Q: What is the target?

A: It is dihydrofolate reductase from Leptotrichiaceae, the enzyme that reduces dihydrofolate to tetrahydrofolate.

Q: Here is the target sequence: MLKIIVATGKNREIGKDNKLLWHLPEDLKHFKNLTKNSTVIMGYNTYLSIGRPLPNRKNIVICDKDIEIEGVIIYNDLKKCLSENTDAYIIGGQSIYEQTLDYVSELHISYIDKAYEDADTYFPEYEDKFKLKYSEKKTGFEYRVYEKME

And here is the starting minibinder, 93 residues long: PPLLEYLEEAAAERNPDEKTHLIEMVLNYVIEESPNDDKDLEVAYRMFERIVDTEDPAEKARRQQELIDYLRGYLERRFPDEYARGKAELARQ

The predicted pose of the binder on its target:
Amino acid sequence: MLKIIVATGKNREIGKDNKLLWHLPEDLKHFKNLTKNSTVIMGYNTYLSIGRPLPNRKNIVICDKDIEIEGVIIYNDLKKCLSENTDAYIIGGQSIYEQTLDYVSELHISYIDKAYEDADTYFPEYEDKFKLKYSEKKTGFEYRVYEKME
Amino acid sequence: PPLLEYLEEAAAERNPDEKTHLIEMVLNYVIEESPNDDKDLEVAYRMFERIVDTEDPAEKARRQQELIDYLRGYLERRFPDEYARGKAELARQ
Repeated sequence: MLKIIVATGKNREIGKDNKLLWHLPEDLKHFKNLTKNSTVIMGYNTYLSIGRPLPNRKNIVICDKDIEIEGVIIYNDLKKCLSENTDAYIIGGQSIYEQTLDYVSELHISYIDKAYEDADTYFPEYEDKFKLKYSEKKTGFEYRVYEKME
Repeated sequence: PPLLEYLEEAAAERNPDEKTHLIEMVLNYVIEESPNDDKDLEVAYRMFERIVDTEDPAEKARRQQELIDYLRGYLERRFPDEYARGKAELARQ
């Protein structure tokens, strides 16, 4: 099953200048616990923000450049990537979220109840396509799972 | 590359905001490699929060250096093979 994992502010803010808008170690631990031992799919700018392949996960990066990165599988065709990797977490950024929203079964959202007016990147609108299935309060965010409407 | 190389890049960075970003990148990656209950990393992250909350440039620089020094020691203790590879690569440069 394809899933998105994302942390957003109140108005779907996800970042500014390729950096997070928040510093939440409990969300980082949450992300690690959910994605460990699975496949993660990300855009090239998201990979550069992380700086190295995430440990204990199959790392896939969508990139048009003819490059090789140790510990990373490169795809230049997102649709081919999704057809070959049907059990994965999509971890960003904005362009990859926008292109994959219609292909995923679930959204795993860390909801931060704060507005960030200086954000330049956003998660796409999703509430017309997904319904809330589960929620849980965590330290500094609310974990929400949305399920694709049939 | 080895995490020590990113940490030394942070140490050399002159722009305070970029320096904070590089320190955070190293810290977040180390959290990925470590147990969820690592007390030494809890200390490191609180030191990072103090950097973010510091407006005075001289005090921010001092606190950034303190955390860089802390993380050097942490990398050497917890990831000695990674640390040794980073030291070797830096020596080649």

Where do they meet?

A: The site covers a target helix carrying Pro25, Leu28, Lys29 and Lys32, with target Lys19 and His23 in the preceding loop and target Arg52 through Arg57 in another. It mixes hydrophobic patches with positive charges. Every structure and outcome here comes from computational prediction, with no binding measured.

Q: Each candidate mutates the parent sequence, meaning the best binder so far. Is Glu33Lys worse at binding than the starting parent?

A: Yes, it is predicted to be worse. Binder Glu33 rests against target Pro55, whereas lysine only grazes it, and binder Tyr6 stops packing against target Gly51. A positive charge may also be unwelcome near this basic surface.

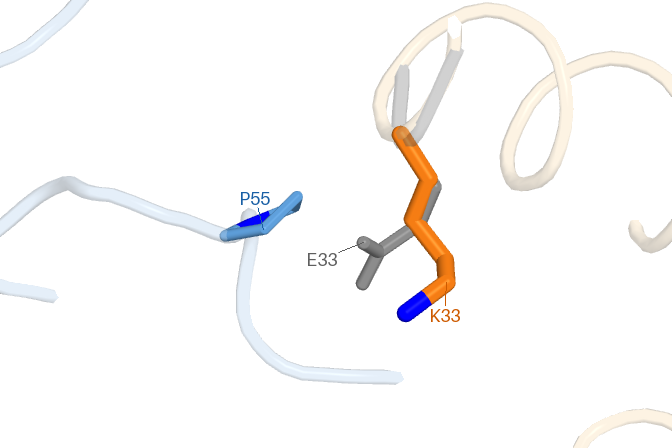
Glu33Lys is shown beside target Pro55, with the old side chain gray, the new one orange and the target blue. Here and below, any dashes link polar atoms that lie close in one sampled model; the text goes by what most predictions agree on, which may be fewer bonds.

Q: Can Asp17Gly with Glu24Asp out-bind the parent sequence?

A: No, it is expected to fall short. In the parent, binder Asp17 brushes target Lys19 and binder Glu24 hydrogen-bonds to target His23. The candidate has no reliable placement. Glycine may loosen the helix, or aspartate may be too short, but their effects cannot be separated.

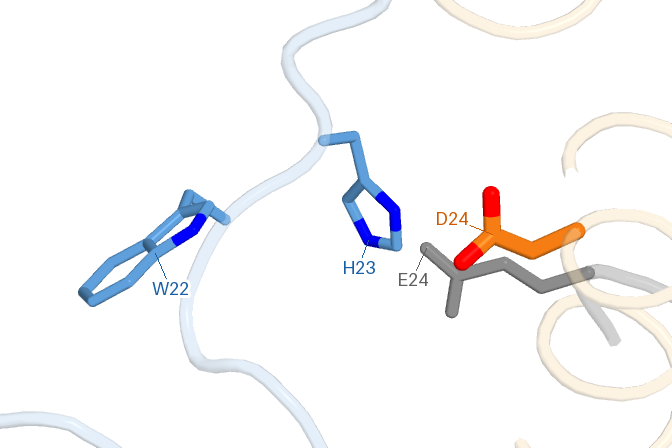
Glu24Asp is shown near target Trp22 and His23.

Q: What is the expected outcome of Pro1Ile?

A: Binding is likely impaired relative to the parent. Binder Pro1 hydrogen-bonds through its backbone to target Arg52. With isoleucine the binding arrangement is uncertain, so contacts cannot explain the decline.

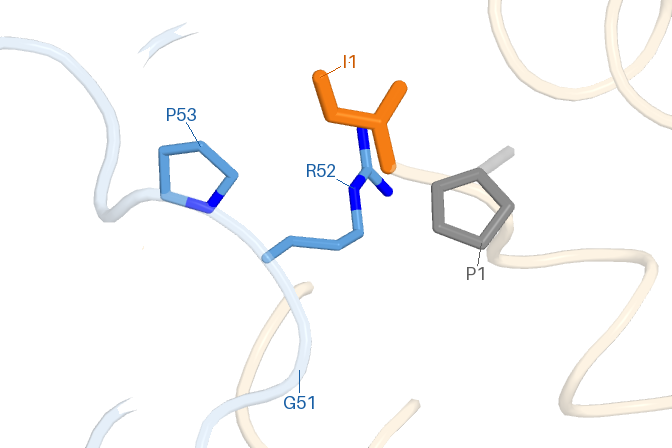
Pro1Ile is overlaid on the parent's pose beside target Gly51, Arg52 and Pro53.

Q: Is Glu24Leu with Glu33Lys worse at binding than the parent?

A: Yes, it is predicted to be far worse, with no dependable pose. Leucine cannot supply the hydrogen bond from binder Glu24 to target His23. Since Glu33Lys alone costs less, losing that polar side chain plausibly adds to the damage.

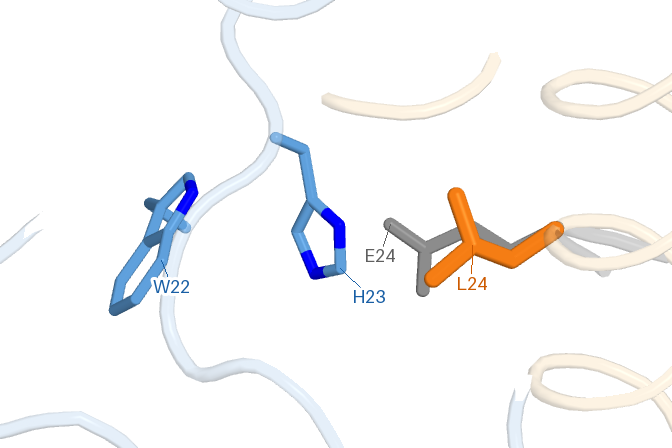
Glu24Leu is shown near target Trp22 and His23.

Q: Can Leu3Asn with Tyr45Phe out-bind the parent?

A: Yes, it is predicted to, and both mutations carry forward. Binder Leu3 lies against target Arg52, while asparagine hydrogen-bonds to it. Binder Phe45 keeps tyrosine's contact with target Pro25 and adds target Leu28. Binder Ile31 also gains packing against target Pro25 and Lys29, though binder Tyr6 lets go of target Gly51 and binder Tyr29 stops packing against target Pro53. A polar partner for arginine and a less polar ring for the hydrophobic patch both make sense, but neither can take sole credit.

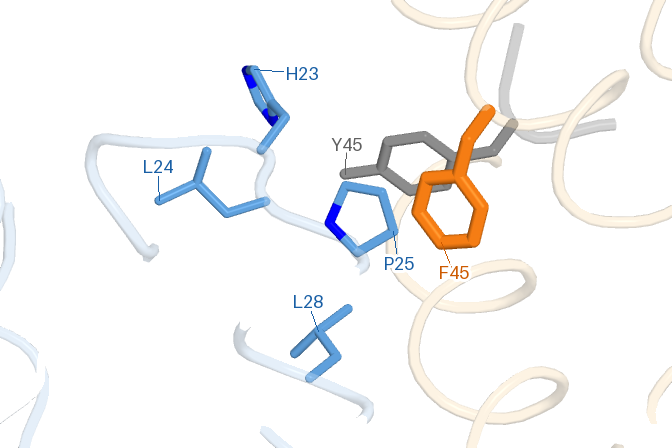
Tyr45Phe is shown with target His23, Leu24, Pro25 and Leu28.

Q: What is expected of Met25Leu with Phe45Asn?

A: Binding is likely impaired. Binder position 25 only skims the target with either side chain. Binder Asn45 keeps target Pro25 and hydrogen-bonds to target His23, but loses target Leu28, while binder Ile31 loses its packing against target Pro25 and Lys29. The new bond may be poor compensation for an aromatic ring's coverage.

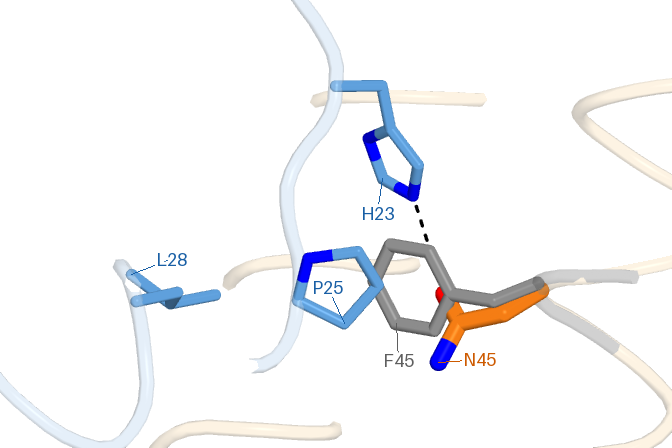
Phe45Asn is shown with target His23, Pro25 and Leu28.

Q: Is Glu32Gln worse at binding than the parent sequence?

A: No, it is predicted to be far better, and it becomes the parent. Binder Glu32 forms a salt bridge with target Arg57 and touches target Lys32, Leu54 and Pro55. Glutamine hydrogen-bonds to that arginine and to the backbone of target Leu28, and nestles against target Phe31, Leu54 and Pro55. A neutral amide is probably easier to bury among these hydrophobic residues, and unlike a carboxylate it can donate a hydrogen bond.

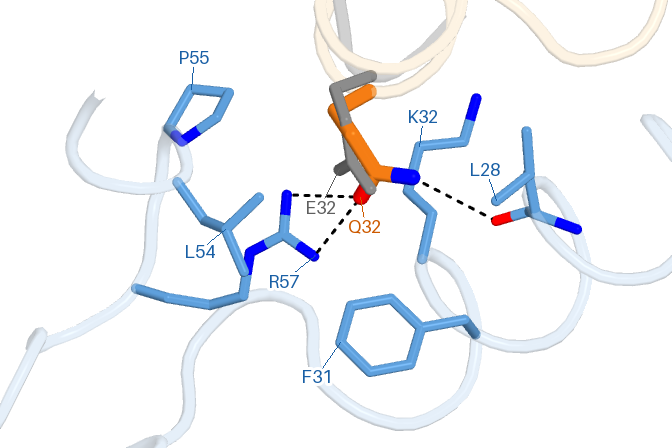
Glu32Gln is shown among target Leu28, Phe31, Lys32, Leu54, Pro55 and Arg57.

Q: Can Ser34Val, Phe45Trp and Glu49His together out-bind that parent?

A: Yes, in the prediction they can, and all three are kept. Binder Val34 retains serine's backbone hydrogen bond to target Lys32, and binder Trp45 covers target Pro25 and Leu28 with a larger ring. Where binder Glu49 hardly reaches target His23, histidine bonds to its backbone and leans on target Pro25. Elsewhere, binder Pro1 gains packing against target Arg52 and binder Glu18 gains a salt bridge to target Lys19, while binder Glu33 eases off target Pro55. Fuller coverage around target Pro25 may explain the gain, though no mutation is isolated.

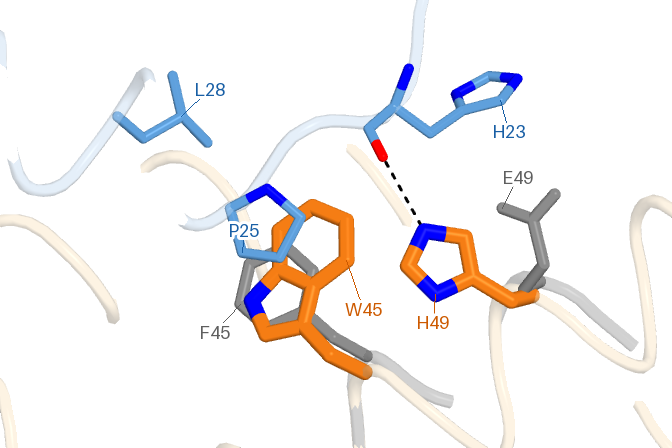
Phe45Trp and Glu49His are shown with target His23, Pro25 and Leu28.

Q: What is the expected outcome of Asn36Asp with Glu42Asp?

A: Binding is likely comparable, and the parent stays. Binder Asp36 turns a hydrogen bond with target Lys32 into a salt bridge, keeping its contacts with target Lys29 and Asn33. Either acid at binder position 42 pairs with target Lys29. The interface changes little, and the added charge brings no evident benefit.

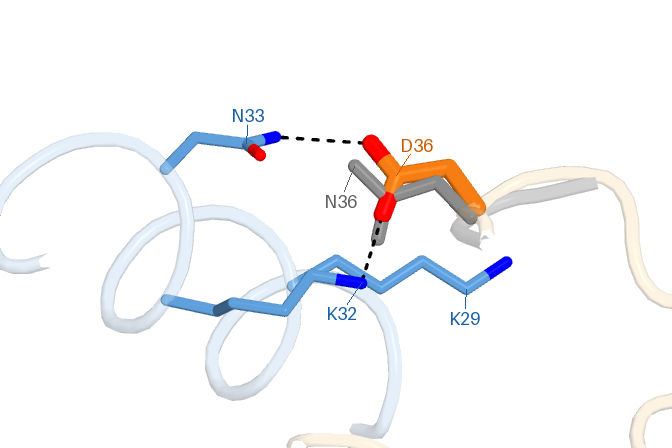
Asn36Asp is shown with target Lys29, Lys32 and Asn33.

Q: Is the candidate with Asn28Thr, Glu33Arg and Val34Glu worse than the parent?

A: Yes, its predicted binding is far worse. Binder Thr28 still meets target Leu28, binder Glu34 keeps the backbone bond to target Lys32, and binder Arg33 makes fuller contact with target Pro55. Binder Pro1 slips off target Arg52, but the contacts hardly explain so large a drop. Arginine's charge or threonine's weak preference for helices could contribute.

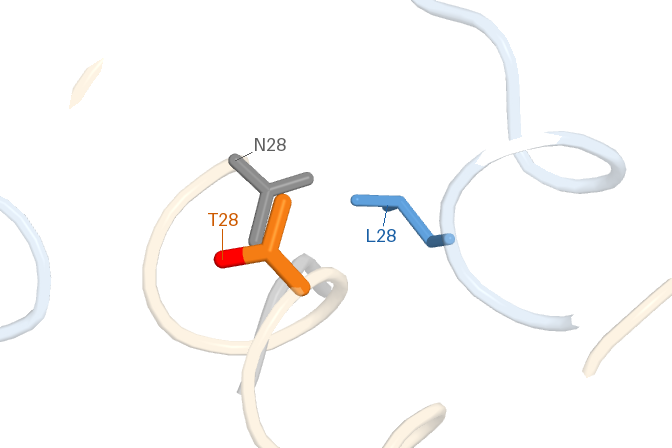
Asn28Thr is shown beside target Leu28.

Q: Can Asn3His with Glu42Val out-bind the parent?

A: No, it is predicted to fall far short, and its position on the target is unresolved. In the parent, binder Asn3 hydrogen-bonds to target Arg52 and binder Glu42 pairs with target Lys29. Valine cannot form that salt bridge, and histidine may fit the arginine poorly.

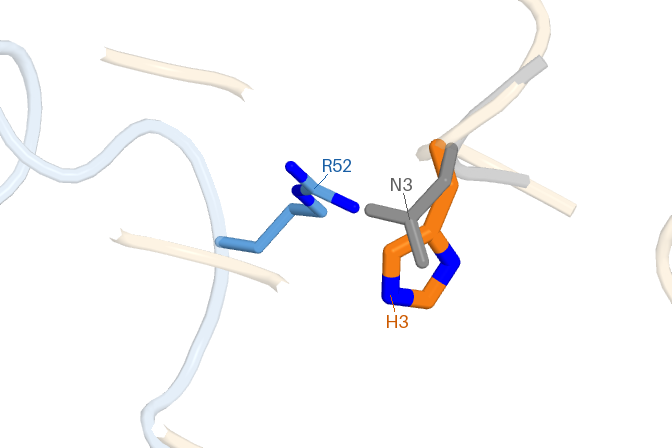
Asn3His is overlaid on the parent's pose beside target Arg52.

Q: What is expected of Glu33Arg with Glu42Ile?

A: Binding is likely much impaired, and no trustworthy pose emerges. Isoleucine removes the acid that pairs with target Lys29, and arginine reverses a charge near target Pro55. Both make the binder less negative, which probably suits this basic site badly.

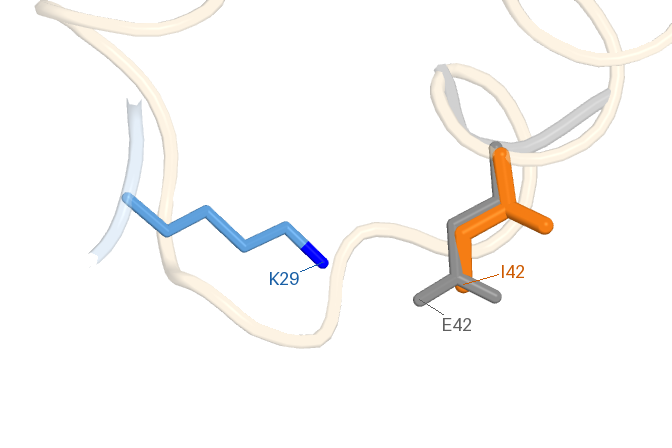
Glu42Ile is overlaid on the parent's pose beside target Lys29.

Q: Is the candidate with Asn28Arg, Gln32Asn and Phe48Tyr worse at binding?

A: Yes, it is computed to be worse than the parent. Binder Arg28 adds contact with target Leu20, and binder Tyr48 adds a hydrogen bond to target His23. Binder Asn32 keeps target Pro55 and Arg57, but loses target Leu54 and the bond to target Leu28's backbone. The shorter amide may fail to span the pocket, though the other mutations could share the blame.

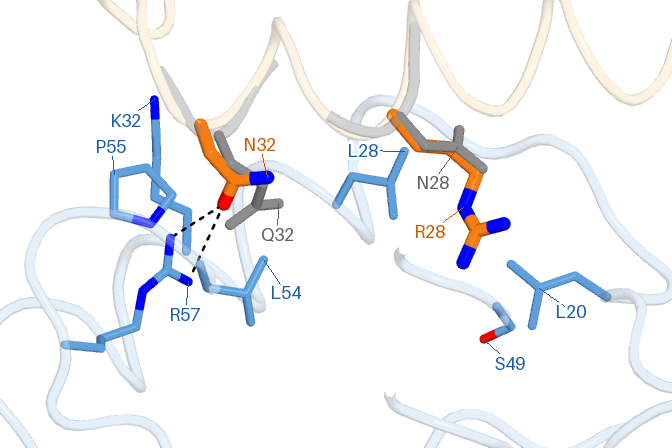
Gln32Asn and Asn28Arg are shown with target residues including Leu20, Leu28, Leu54, Pro55 and Arg57.

Q: Can Tyr29Pro with Ile31Val out-bind the parent?

A: No, it is expected to fall far short. Binder Tyr29 lies against target Arg52 and Pro55 and bonds to the backbone of target Pro53, while binder Ile31 grips the target helix. In the candidate the pose shifts: binder Pro29 and Val30 face that helix, and binder Val31 only brushes the loop around target Leu54. The bonds from binder Asn3 to target Arg52 and binder Gln32 to target Leu28 disappear. Proline probably distorts the binder's main contact helix.

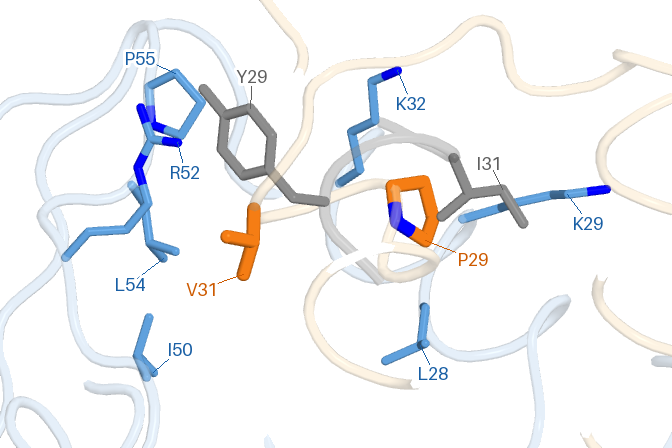
Tyr29Pro and Ile31Val are shown near target Leu28, Lys29, Arg52, Leu54 and Pro55, with the old binder overlaid on the new pose.

Q: What is the expected outcome of Glu24Lys with Gln32Asp?

A: Binding is likely much impaired. Binder Lys24 keeps its contacts with target His23 and adds a bond to the backbone of target Trp22. Binder Asp32 forms a salt bridge with target Arg57 and touches target Lys32, but gives up target Leu54 and the backbone bond to target Leu28. This fits a preference for a longer, neutral side chain there, although lysine's charge may also hurt.

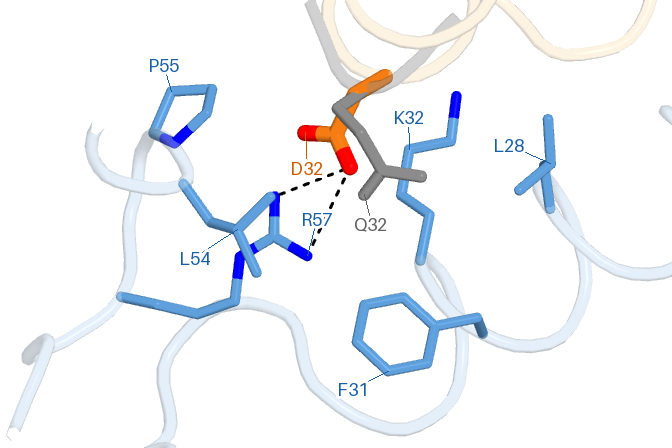
Gln32Asp is shown among target Leu28, Phe31, Lys32, Leu54, Pro55 and Arg57.

Q: Is Tyr6Lys worse at binding than the parent sequence?

A: No, it is predicted to be about equivalent, and the parent stays. Binder Tyr6 rests on target Arg52, whereas lysine finds no lasting partner, and binder Pro1 also leaves that arginine. This packing appears dispensable.

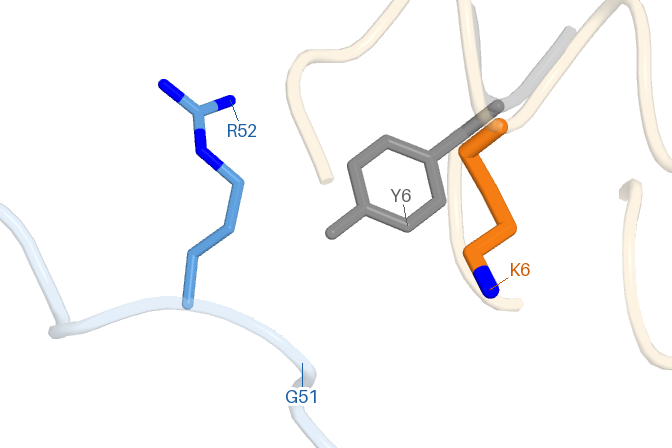
Tyr6Lys is shown near target Gly51 and Arg52.

Q: Can His21Asp, Asn28Leu and His49Leu together out-bind the parent?

A: No, they are predicted to fall far short. In the parent, binder His21 touches target Lys19, binder Asn28 touches target Leu28, and binder His49 engages target His23 and Pro25. Leucine cannot reproduce histidine's side-chain hydrogen bond, but the candidate's placement is too uncertain to assign a cause.

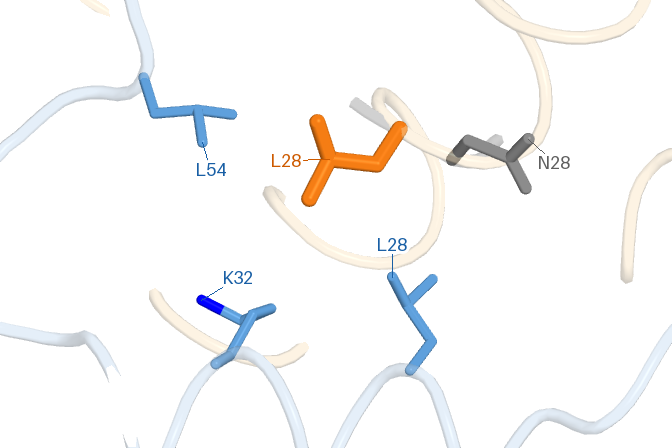
Asn28Leu is shown with target Leu28, Lys32 and Leu54.

Q: What is expected of Asn3Ser?

A: Binding is likely impaired. Binder Asn3 hydrogen-bonds to target Arg52, whereas serine scarcely touches it. Binder Pro1 loses that arginine too, though binder Glu33 regains target Pro55. Serine is probably too short to hold the bond.

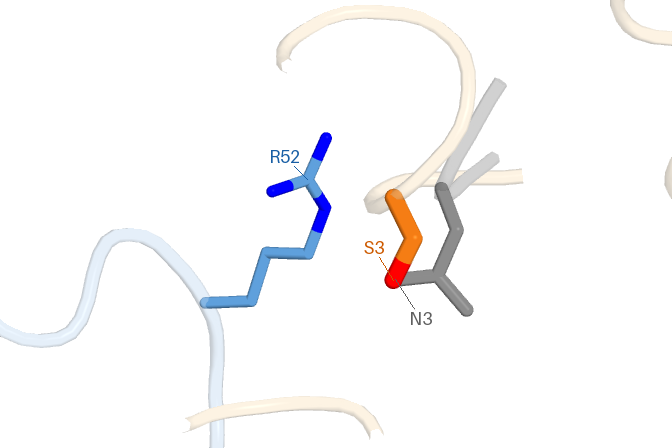
Asn3Ser is shown beside target Arg52.

Q: Which candidate ranks best overall?

A: It is the one combining Leu3Asn, Glu32Gln, Ser34Val, Tyr45Trp and Glu49His. It is predicted to bind far better than the start, with a confidently modelled interface.

Its sequence is: PPNLEYLEEAAAERNPDEKTHLIEMVLNYVIQEVPNDDKDLEVAWRMFHRIVDTEDPAEKARRQQELIDYLRGYLERRFPDEYARGKAELARQ

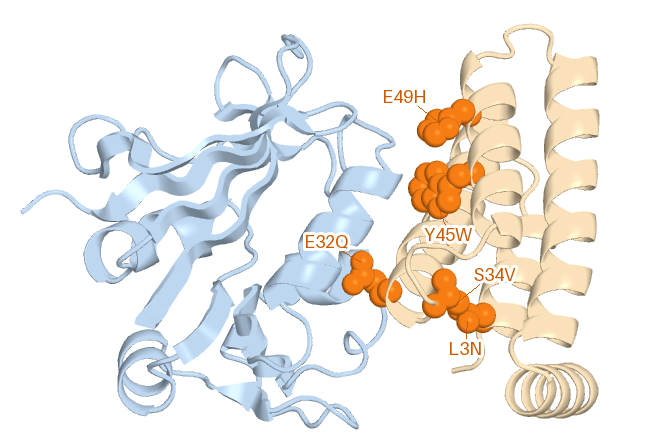
The final complex shows the target in pale blue, the binder in pale orange and the side chains that differ from the start as orange spheres.

Q: What does this target want from a binder?

A: Most clearly, the predictions favor glutamine at binder position 32, a neutral amide long enough to link target Arg57 with the backbone of target Leu28. They also favor hydrophobic coverage of target Pro25 and Leu28, supplied by binder Ile31 and an aromatic ring such as Trp45, with binder His49 bonding alongside and binder Tyr29 holding the opposite loop. The evidence for those residues comes from combined mutations.

Around that core, the favored binder offers Asn3 to target Arg52, Glu24 to target His23 and an acid at position 42 to target Lys29, and it keeps Pro1. Binder positions 6 and 36 appear more tolerant.

The predictions argue against an acid or a shorter side chain at binder position 32, a positive charge at 33, a hydrophobic residue at 42, a small polar residue at 45 and proline within the main contact helix. Even on this basic surface, a new salt bridge is not enough by itself: the favored side chain also has the reach and packing to suit its pocket.